# Mutating an antibody against a Bacteroidales response regulator domain

This site asks a binder to cover greasy helical side chains while also satisfying the charged and polar groups beside them. Burying hydrocarbon generally pays, but burying a polar group without a partner is costly. The target is a response regulatory domain-containing protein from Bacteroidales, and the binder is an antibody Fv.

Target sequence: MPVKSNNISETNKICIADEEPLISELMQYNLEQAGYKVSVYHTTSEAMDSELTNFDLYIIDVMMENKEGFELARYLKQNLETLHTPLIFCSSRNNEDDVINGLDLGADDYILKPFAMKELVARVNSLMRRRRITLNKSIG

Starting antibody: VH: EVQLVESGGGLVQPGGSLRLSCAASGFDFDGSIIHWVRQAPGKGLEWVAATLAAAKKATYADSVKGRFTISADTSKNTAYLQMNSLRAEDTAVYYCARDEYDVGWFFAYWGQGTLVTVSS VL: DIQMTQSPSSLSASVGDRVTITCRASQSIGYSLAWYQQKPGKAPKLLIYSADSLLSGVPSRFSGSRSGTDFTLTISSLQPEDFATYYCQQFYSSPTFGQGTKVEIK

Modelled complex:
């Protein structure tokens, strides 16, 4: 018989939506080295066809497919089942309005290319720690 | 300090093959993307290929797709460019390069280059 | 594939002149553009990344700017050591370079 249910130790599934395959693999590699389970989607259609409710954090390149990443992010923030799941916007510098619009959509963080992978991993670790605390209070 | 040292250049006949090496040090090679960029004599720069050393993923310029294969050996901190079906227009100095950040494909670090000459 | 069109192909200028080099992208690339200097027999040297960010150690006479898909490298007061070929390069997608601008000191 299990000593305890430990769903908090299994808060570790990340969705990456980014159209560049090698950058996606770099993110996946570094996040998997940090102990996460990572699914990568190169189009918003692929991401939308997945089980989006099964993830504990989203990383979305909002500029992918001519800003279709914003529509994916909006969908996640308008859906009750995904609205509270942490979201990081990752993209190239374009203009200040895109950063402000992403934060107004309810993104938990926004990271601009170029960046070091240690920076991305640190931001993910921080958000996942906060999510584990929140989920623990809801269970207990 | 970041160092990249190319080797393996030389003279080869059209249709021949050659393998270039890029010995790397001073950074986390396994979690890095390594690039090859070439320059024909008296001509401009052309990006050729990239690989993530720890993954078996690569991307190629259209001009070399199907003829060149980039790879890496993480135990030796070395990237390779296998060049097959070589043509005269592949004659160039071949550089390996690394970006300034992990994400951002602009190249702050370059090797000194190795010359490949494709000639009858 | 994003084409980078660089102009002029070459120019001659005197020490102290203001020099401008332009690069046009075939589509929107935001600020994902770098500028390089290359001297004969040497590997390229990164000068500017993200269109207008000067790399540490690069002289302040170099600057970059963007207007839509047009990008400009400016040397405010040309020095003898600035004789070189200059390249732009987009990093929005798989990298592509402009064909280069050779700057010759009179």

Every structure and binding effect here is computed, and none is measured. HC and LC mark the antibody's heavy and light chains, each numbered sequentially. Each mutant is built on the working design, the best so far, and replaces it only if predicted to bind better.

## HC W105Y and LC D52S

Problem: Suppose HC W105Y and LC D52S are introduced. What happens to binding?

Solution: Probably little change. In CDR-H3, tryptophan covers target E20, L22 and I23, whereas tyrosine keeps only I23. In CDR-L2, serine gives up the salt bridge to target R93. The contacts do not explain why these losses cost so little.

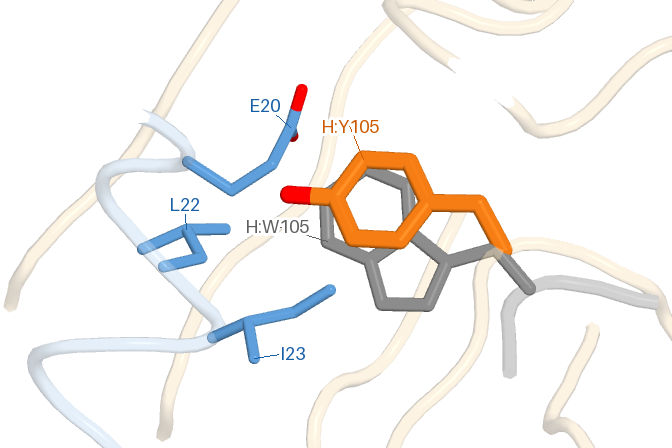
HC W105Y beside target E20, L22 and I23, with the old side chain gray, the new one orange and target residues blue. The close-ups each come from a single predicted structure, whose polar contacts are dashed; the description keeps to bonds found in a majority of the models.

## HC D30Y, Y101W and D102V

Problem: How do HC D30Y, Y101W and D102V change affinity?

Solution: They probably lower it. HC Y30 settles against target Y29, and HC W101 adds target A116. But HC V102 lacks the aspartate's hydrogen bond to the target M117 backbone, and neighboring HC V103 loses its backbone bond to target F115. The added greasy contact may not repay those bonds.

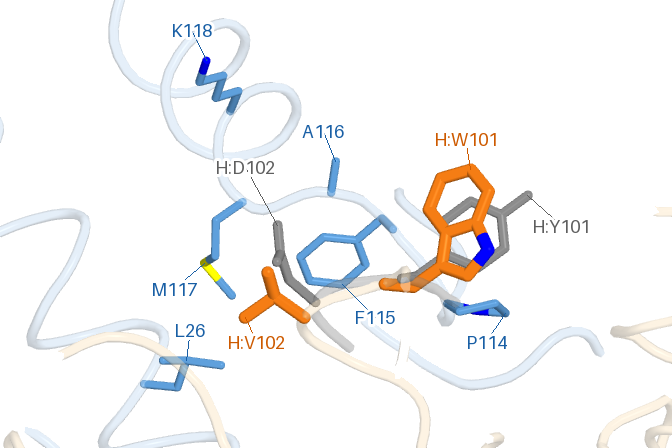
HC D102V and Y101W with target L26, P114, F115, A116 and M117.

## HC V103L and LC Y92M

Problem: Verdict on HC V103L with LC Y92M?

Solution: Strongly detrimental, by prediction. Leucine reaches target L26 and M117 but loses K113 and the backbone bond to F115, while HC D102 lets go of target A116 and M117. LC position 92 is peripheral before and after, so the likelier cause is the longer side chain displacing CDR-H3.

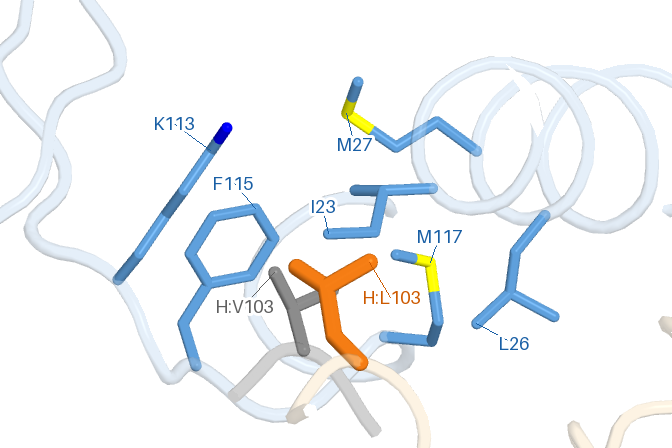
HC V103L among target I23, L26, K113, F115 and M117.

## HC D30N, I33F and V103Q

Problem: Suppose HC D30N, I33F and V103Q are introduced. What follows?

Solution: Binding likely weakens sharply, and the model cannot place the antibody reliably. In the working design, HC I33 rests against target L22 and L26, and HC V103 against I23 and F115. Extra bulk or a polar amide may fit these greasy spots poorly, though no single mutation can be blamed.

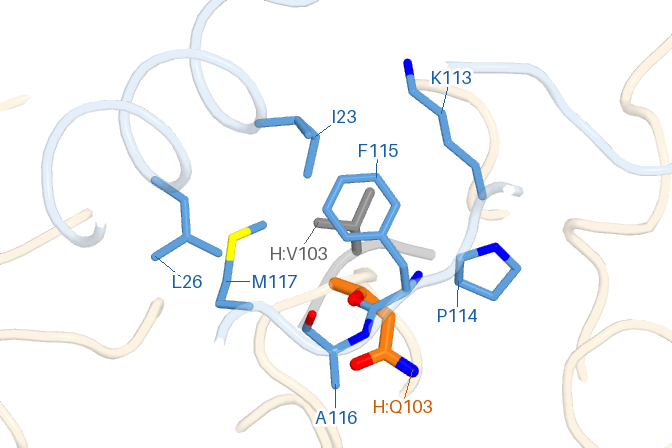
HC V103Q with target I23, L26, K113, F115 and M117.

## HC G104R

Problem: How does HC G104R change affinity?

Solution: It probably lowers it greatly. Arginine makes fuller contact with target P114 than glycine does, but HC D102 loses target A116 and its bond to M117, and HC V103 loses K113. CDR-H3 may need glycine's small size or flexibility to seat these neighbors.

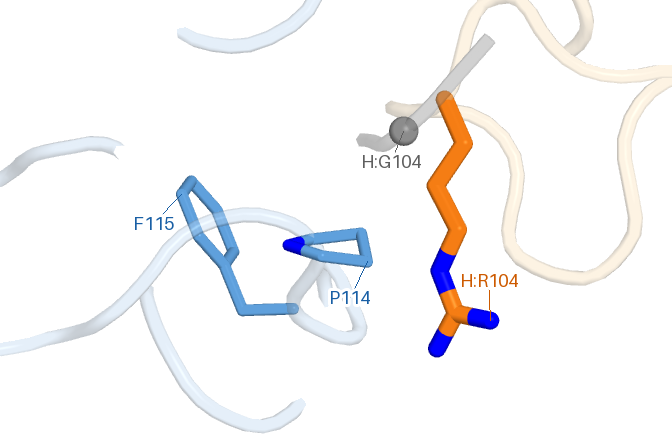
HC G104R beside target P114 and F115.

## HC A50N, HC W105L and LC S32R

Problem: Verdict on HC A50N, HC W105L and LC S32R?

Solution: Predicted to be strongly detrimental, with no trustworthy binding arrangement to inspect. The original HC A50 and LC S32 only graze target L22 and S92, respectively. Enlarging them could crowd the interface just as the broad ring at HC 105 is removed, but these causes cannot be separated.

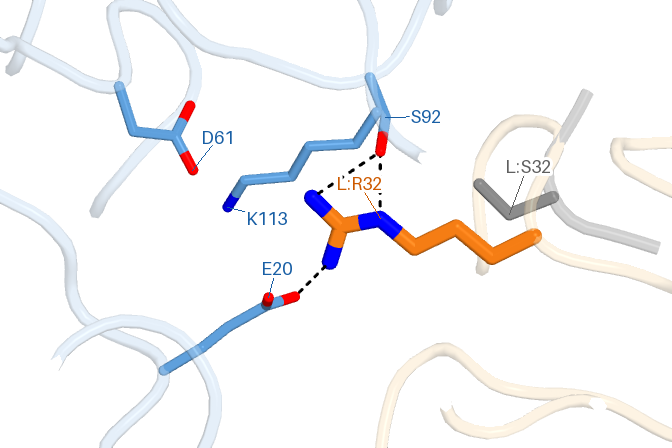
LC S32R with target E20, D61, S92 and K113.

## LC Y92L

Problem: Suppose LC Y92L is introduced. Does binding change?

Solution: Probably very little. This CDR-L3 tyrosine only brushes target M63, and leucine makes no lasting contact, so there seems to be little to lose.

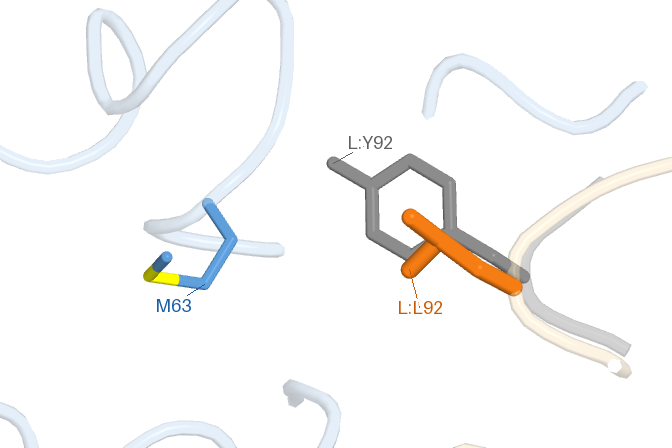
LC Y92L near target M63.

## HC G31N, HC W105Y and LC G30Y

Problem: How do HC G31N, HC W105Y and LC G30Y change affinity?

Solution: They probably raise it, and this mutant becomes the working design. Two CDR1 glycines that scarcely reach the target gain side chains. HC N31 lies against target Y29 and hydrogen-bonds to N30, while LC Y30 covers target M63, N94 and N95. HC Y105 again keeps only target I23.

LC S50 gains a backbone bond with target R93 as LC Y31 loses one, and HC V103 loses its bond to target F115. Filling the space beside the glycines plausibly outweighs the losses, though neither mutation is tested alone.

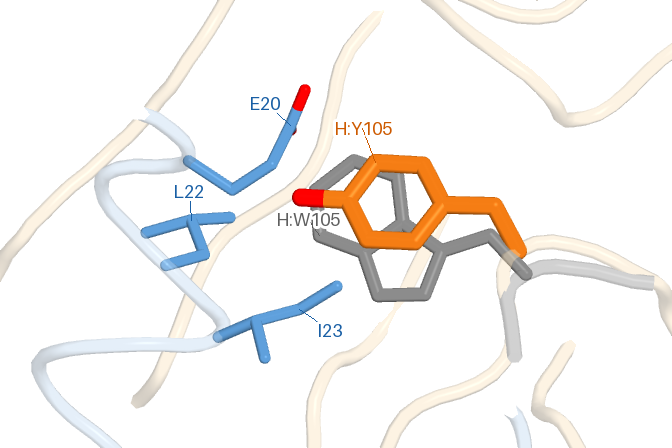
HC W105Y with target E20, L22 and I23.

## HC Y101L

Problem: Verdict on HC Y101L?

Solution: Neutral, in the prediction. Leucine meets target P114 and F115 just as tyrosine does, suggesting that hydrophobic surface matters here more than the ring or its hydroxyl.

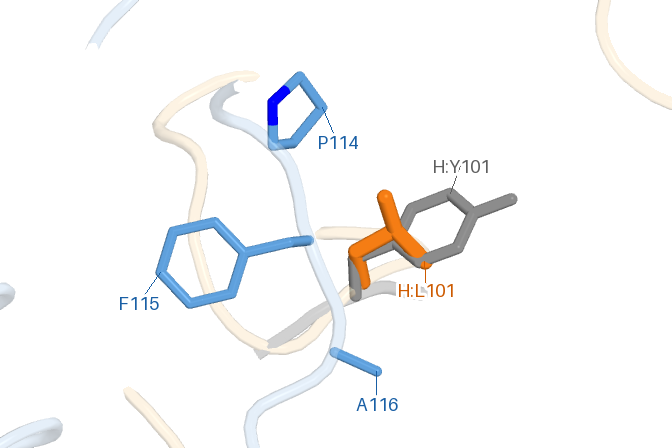
HC Y101L beside target P114, F115 and A116.

## HC K57Y

Problem: Suppose HC K57Y is introduced. What happens to binding?

Solution: It probably weakens. In CDR-H2, tyrosine keeps lysine's contacts with target L22 and E25 and adds P21. However, it removes a positive charge beside acidic E25, a plausible cost. Farther away, LC S50 loses its backbone bond with target R93.

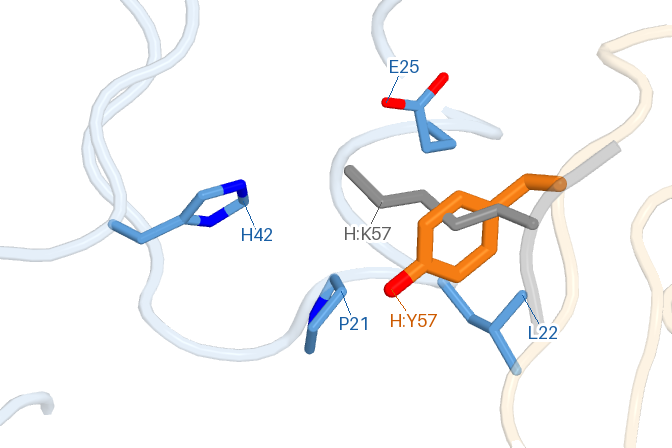
HC K57Y with target P21, L22, E25 and H42.

## HC Y101L and LC Y30W

Problem: How do HC Y101L and LC Y30W change affinity?

Solution: They probably lower it. Since HC Y101L alone appears neutral, suspicion falls on the tryptophan. It retains the tyrosine's contacts with target M63, N94 and N95 and adds K67, so the contacts leave the decline unexplained.

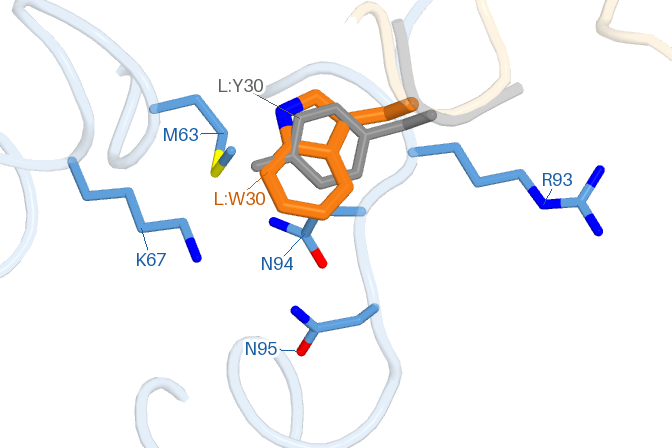
LC Y30W among target M63, K67, R93, N94 and N95.

## LC Y30K and Y31F

Problem: Verdict on LC Y30K with Y31F?

Solution: Likely detrimental. LC F31 holds on to target R93 and adds N94, but LC K30 gives up most of the tyrosine's contact with target M63, N94 and N95. A flexible, charged chain may be a poor substitute for that ring, although the missing hydroxyl at LC 31 could also matter.

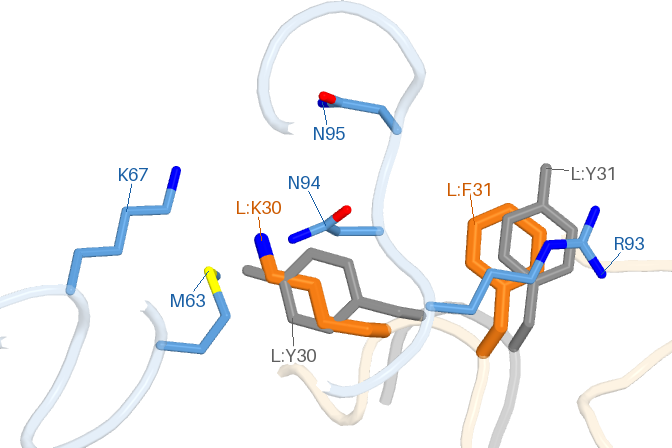
LC Y30K and Y31F with target M63, K67, R93, N94 and N95.

## HC A55S and LC F91W

Problem: Suppose HC A55S and LC F91W are introduced. What follows?

Solution: Binding likely improves, and both mutations enter the working design. In CDR-H2, serine offers target E25 a hydrogen bond that alanine cannot. In CDR-L3, tryptophan reaches target K113 and P114, where phenylalanine has no stable contact. HC V103 also recovers target K113 and its backbone bond to F115. Either mutation, or both, may be responsible.

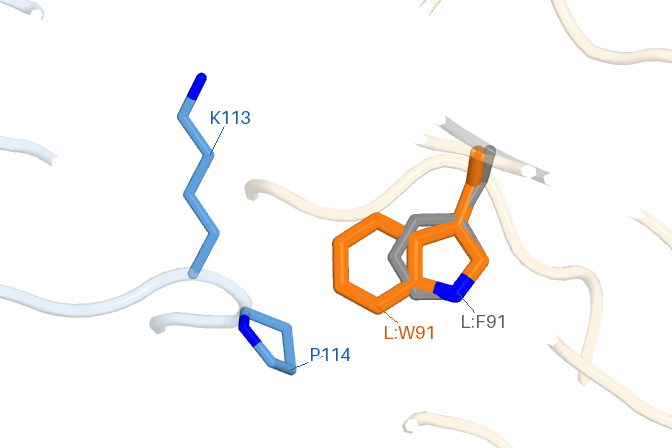
LC F91W beside target K113 and P114.

## LC Y31Q

Problem: How does LC Y31Q change affinity?

Solution: It probably lowers it. Both residues touch target R93 and N94, so the contacts alone give no reason. An aromatic face may suit the arginine's flat, charged group better than a flexible amide does.

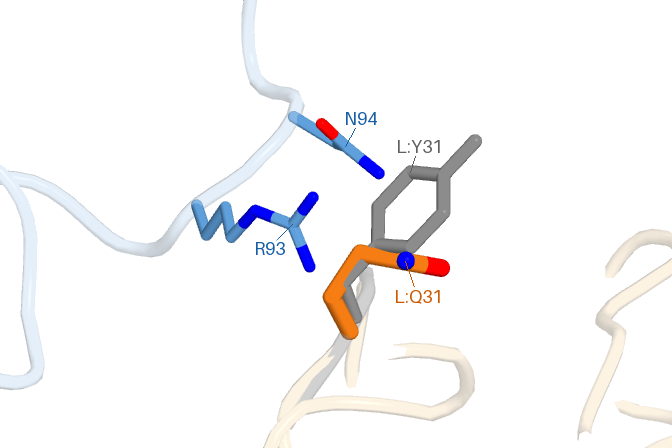
LC Y31Q beside target R93 and N94.

## LC Y49E

Problem: Verdict on LC Y49E?

Solution: Predicted to be neutral. This framework tyrosine leans on target P114, which glutamate hardly reaches. The contact may be dispensable because other antibody residues also cover that proline.

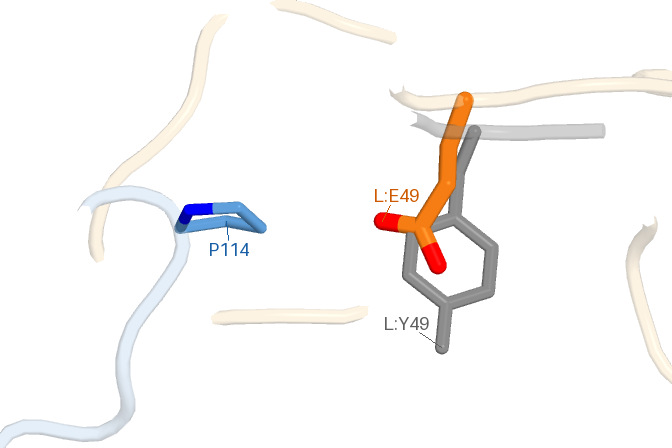
LC Y49E near target P114.

## HC Y105L, LC D52S and LC S53T

Problem: Suppose HC Y105L, LC D52S and LC S53T are introduced. What happens to binding?

Solution: It probably weakens greatly. HC Y105 by now hydrogen-bonds to target E20 and touches I23, and leucine does neither. The LC mutations remove the salt bridge and a slight contact with target R93, and HC K57 loses a salt bridge to target E25. LC D52S is tolerated in the first mutant, which hints that losing the ring matters, without proving it.

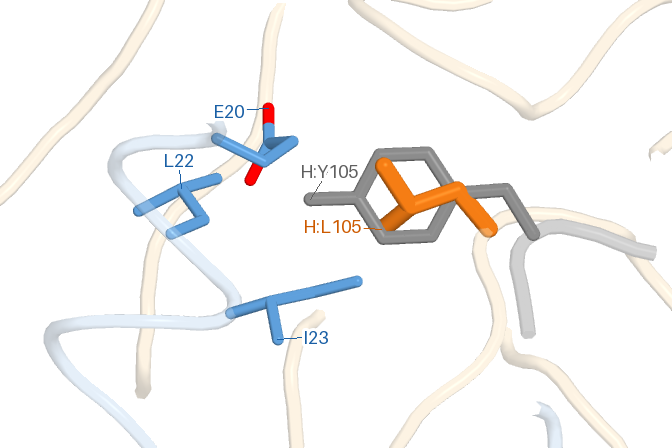
HC Y105L with target E20, L22 and I23.

## LC S32D

Problem: How does LC S32D change affinity?

Solution: It probably raises it, so this mutation is carried forward. In CDR-L1, serine only skims target S92, whereas aspartate hydrogen-bonds to it. A short, acidic acceptor plausibly suits this spot next to basic target R93. HC D102 also gains a backbone bond to target F115, and LC Y30 trades target N95 for K67.

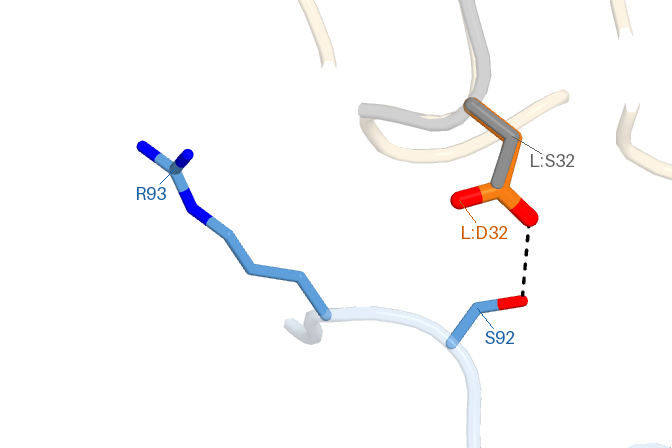
LC S32D beside target S92 and R93.

## What this target wants

The best design carries HC G31N, A55S and W105Y with LC G30Y, S32D and F91W. It is predicted to bind far better than the start, through a confidently modelled interface.

Final antibody: VH: EVQLVESGGGLVQPGGSLRLSCAASGFDFDNSIIHWVRQAPGKGLEWVAATLAASKKATYADSVKGRFTISADTSKNTAYLQMNSLRAEDTAVYYCARDEYDVGYFFAYWGQGTLVTVSS VL: DIQMTQSPSSLSASVGDRVTITCRASQSIYYDLAWYQQKPGKAPKLLIYSADSLLSGVPSRFSGSRSGTDFTLTISSLQPEDFATYYCQQWYSSPTFGQGTKVEIK

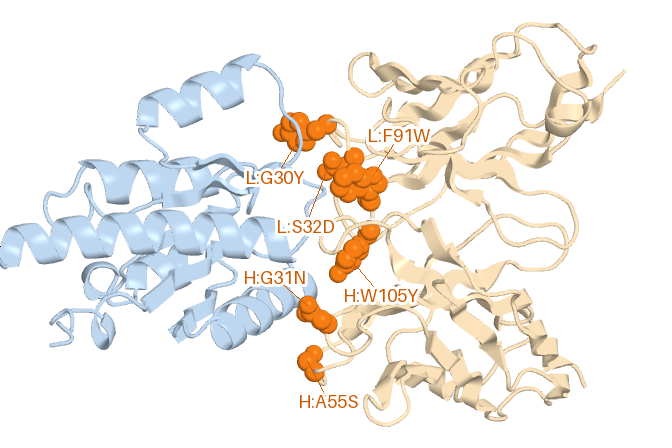
The final complex, with the target pale blue, the antibody pale orange and side chains that differ from the start as orange spheres.

The predictions favor keeping HC D102, V103 and G104, where CDR-H3 hydrogen-bonds to the target backbone at F115 and M117. An aromatic residue at HC 105 suits target E20 and I23, while HC 101 accepts tyrosine or leucine. On the target's helix, aliphatic HC I33 and L52 cover the leucines, HC N31 bonds to N30, and HC S55 and K57 offer polar and positive groups near E25.

On the light chain, they favor tyrosines at LC 30 and 31 against the target's loops, aspartate at LC 32 for target S92, and tryptophan at LC 91 over target K113 and P114. LC 49 and 92 look more forgiving.

They disfavor enlarging HC 103 or 104, trading the charge at HC 57 for a ring, and adding bulk at the expense of backbone hydrogen bonds. More contact does not by itself mean better predicted binding.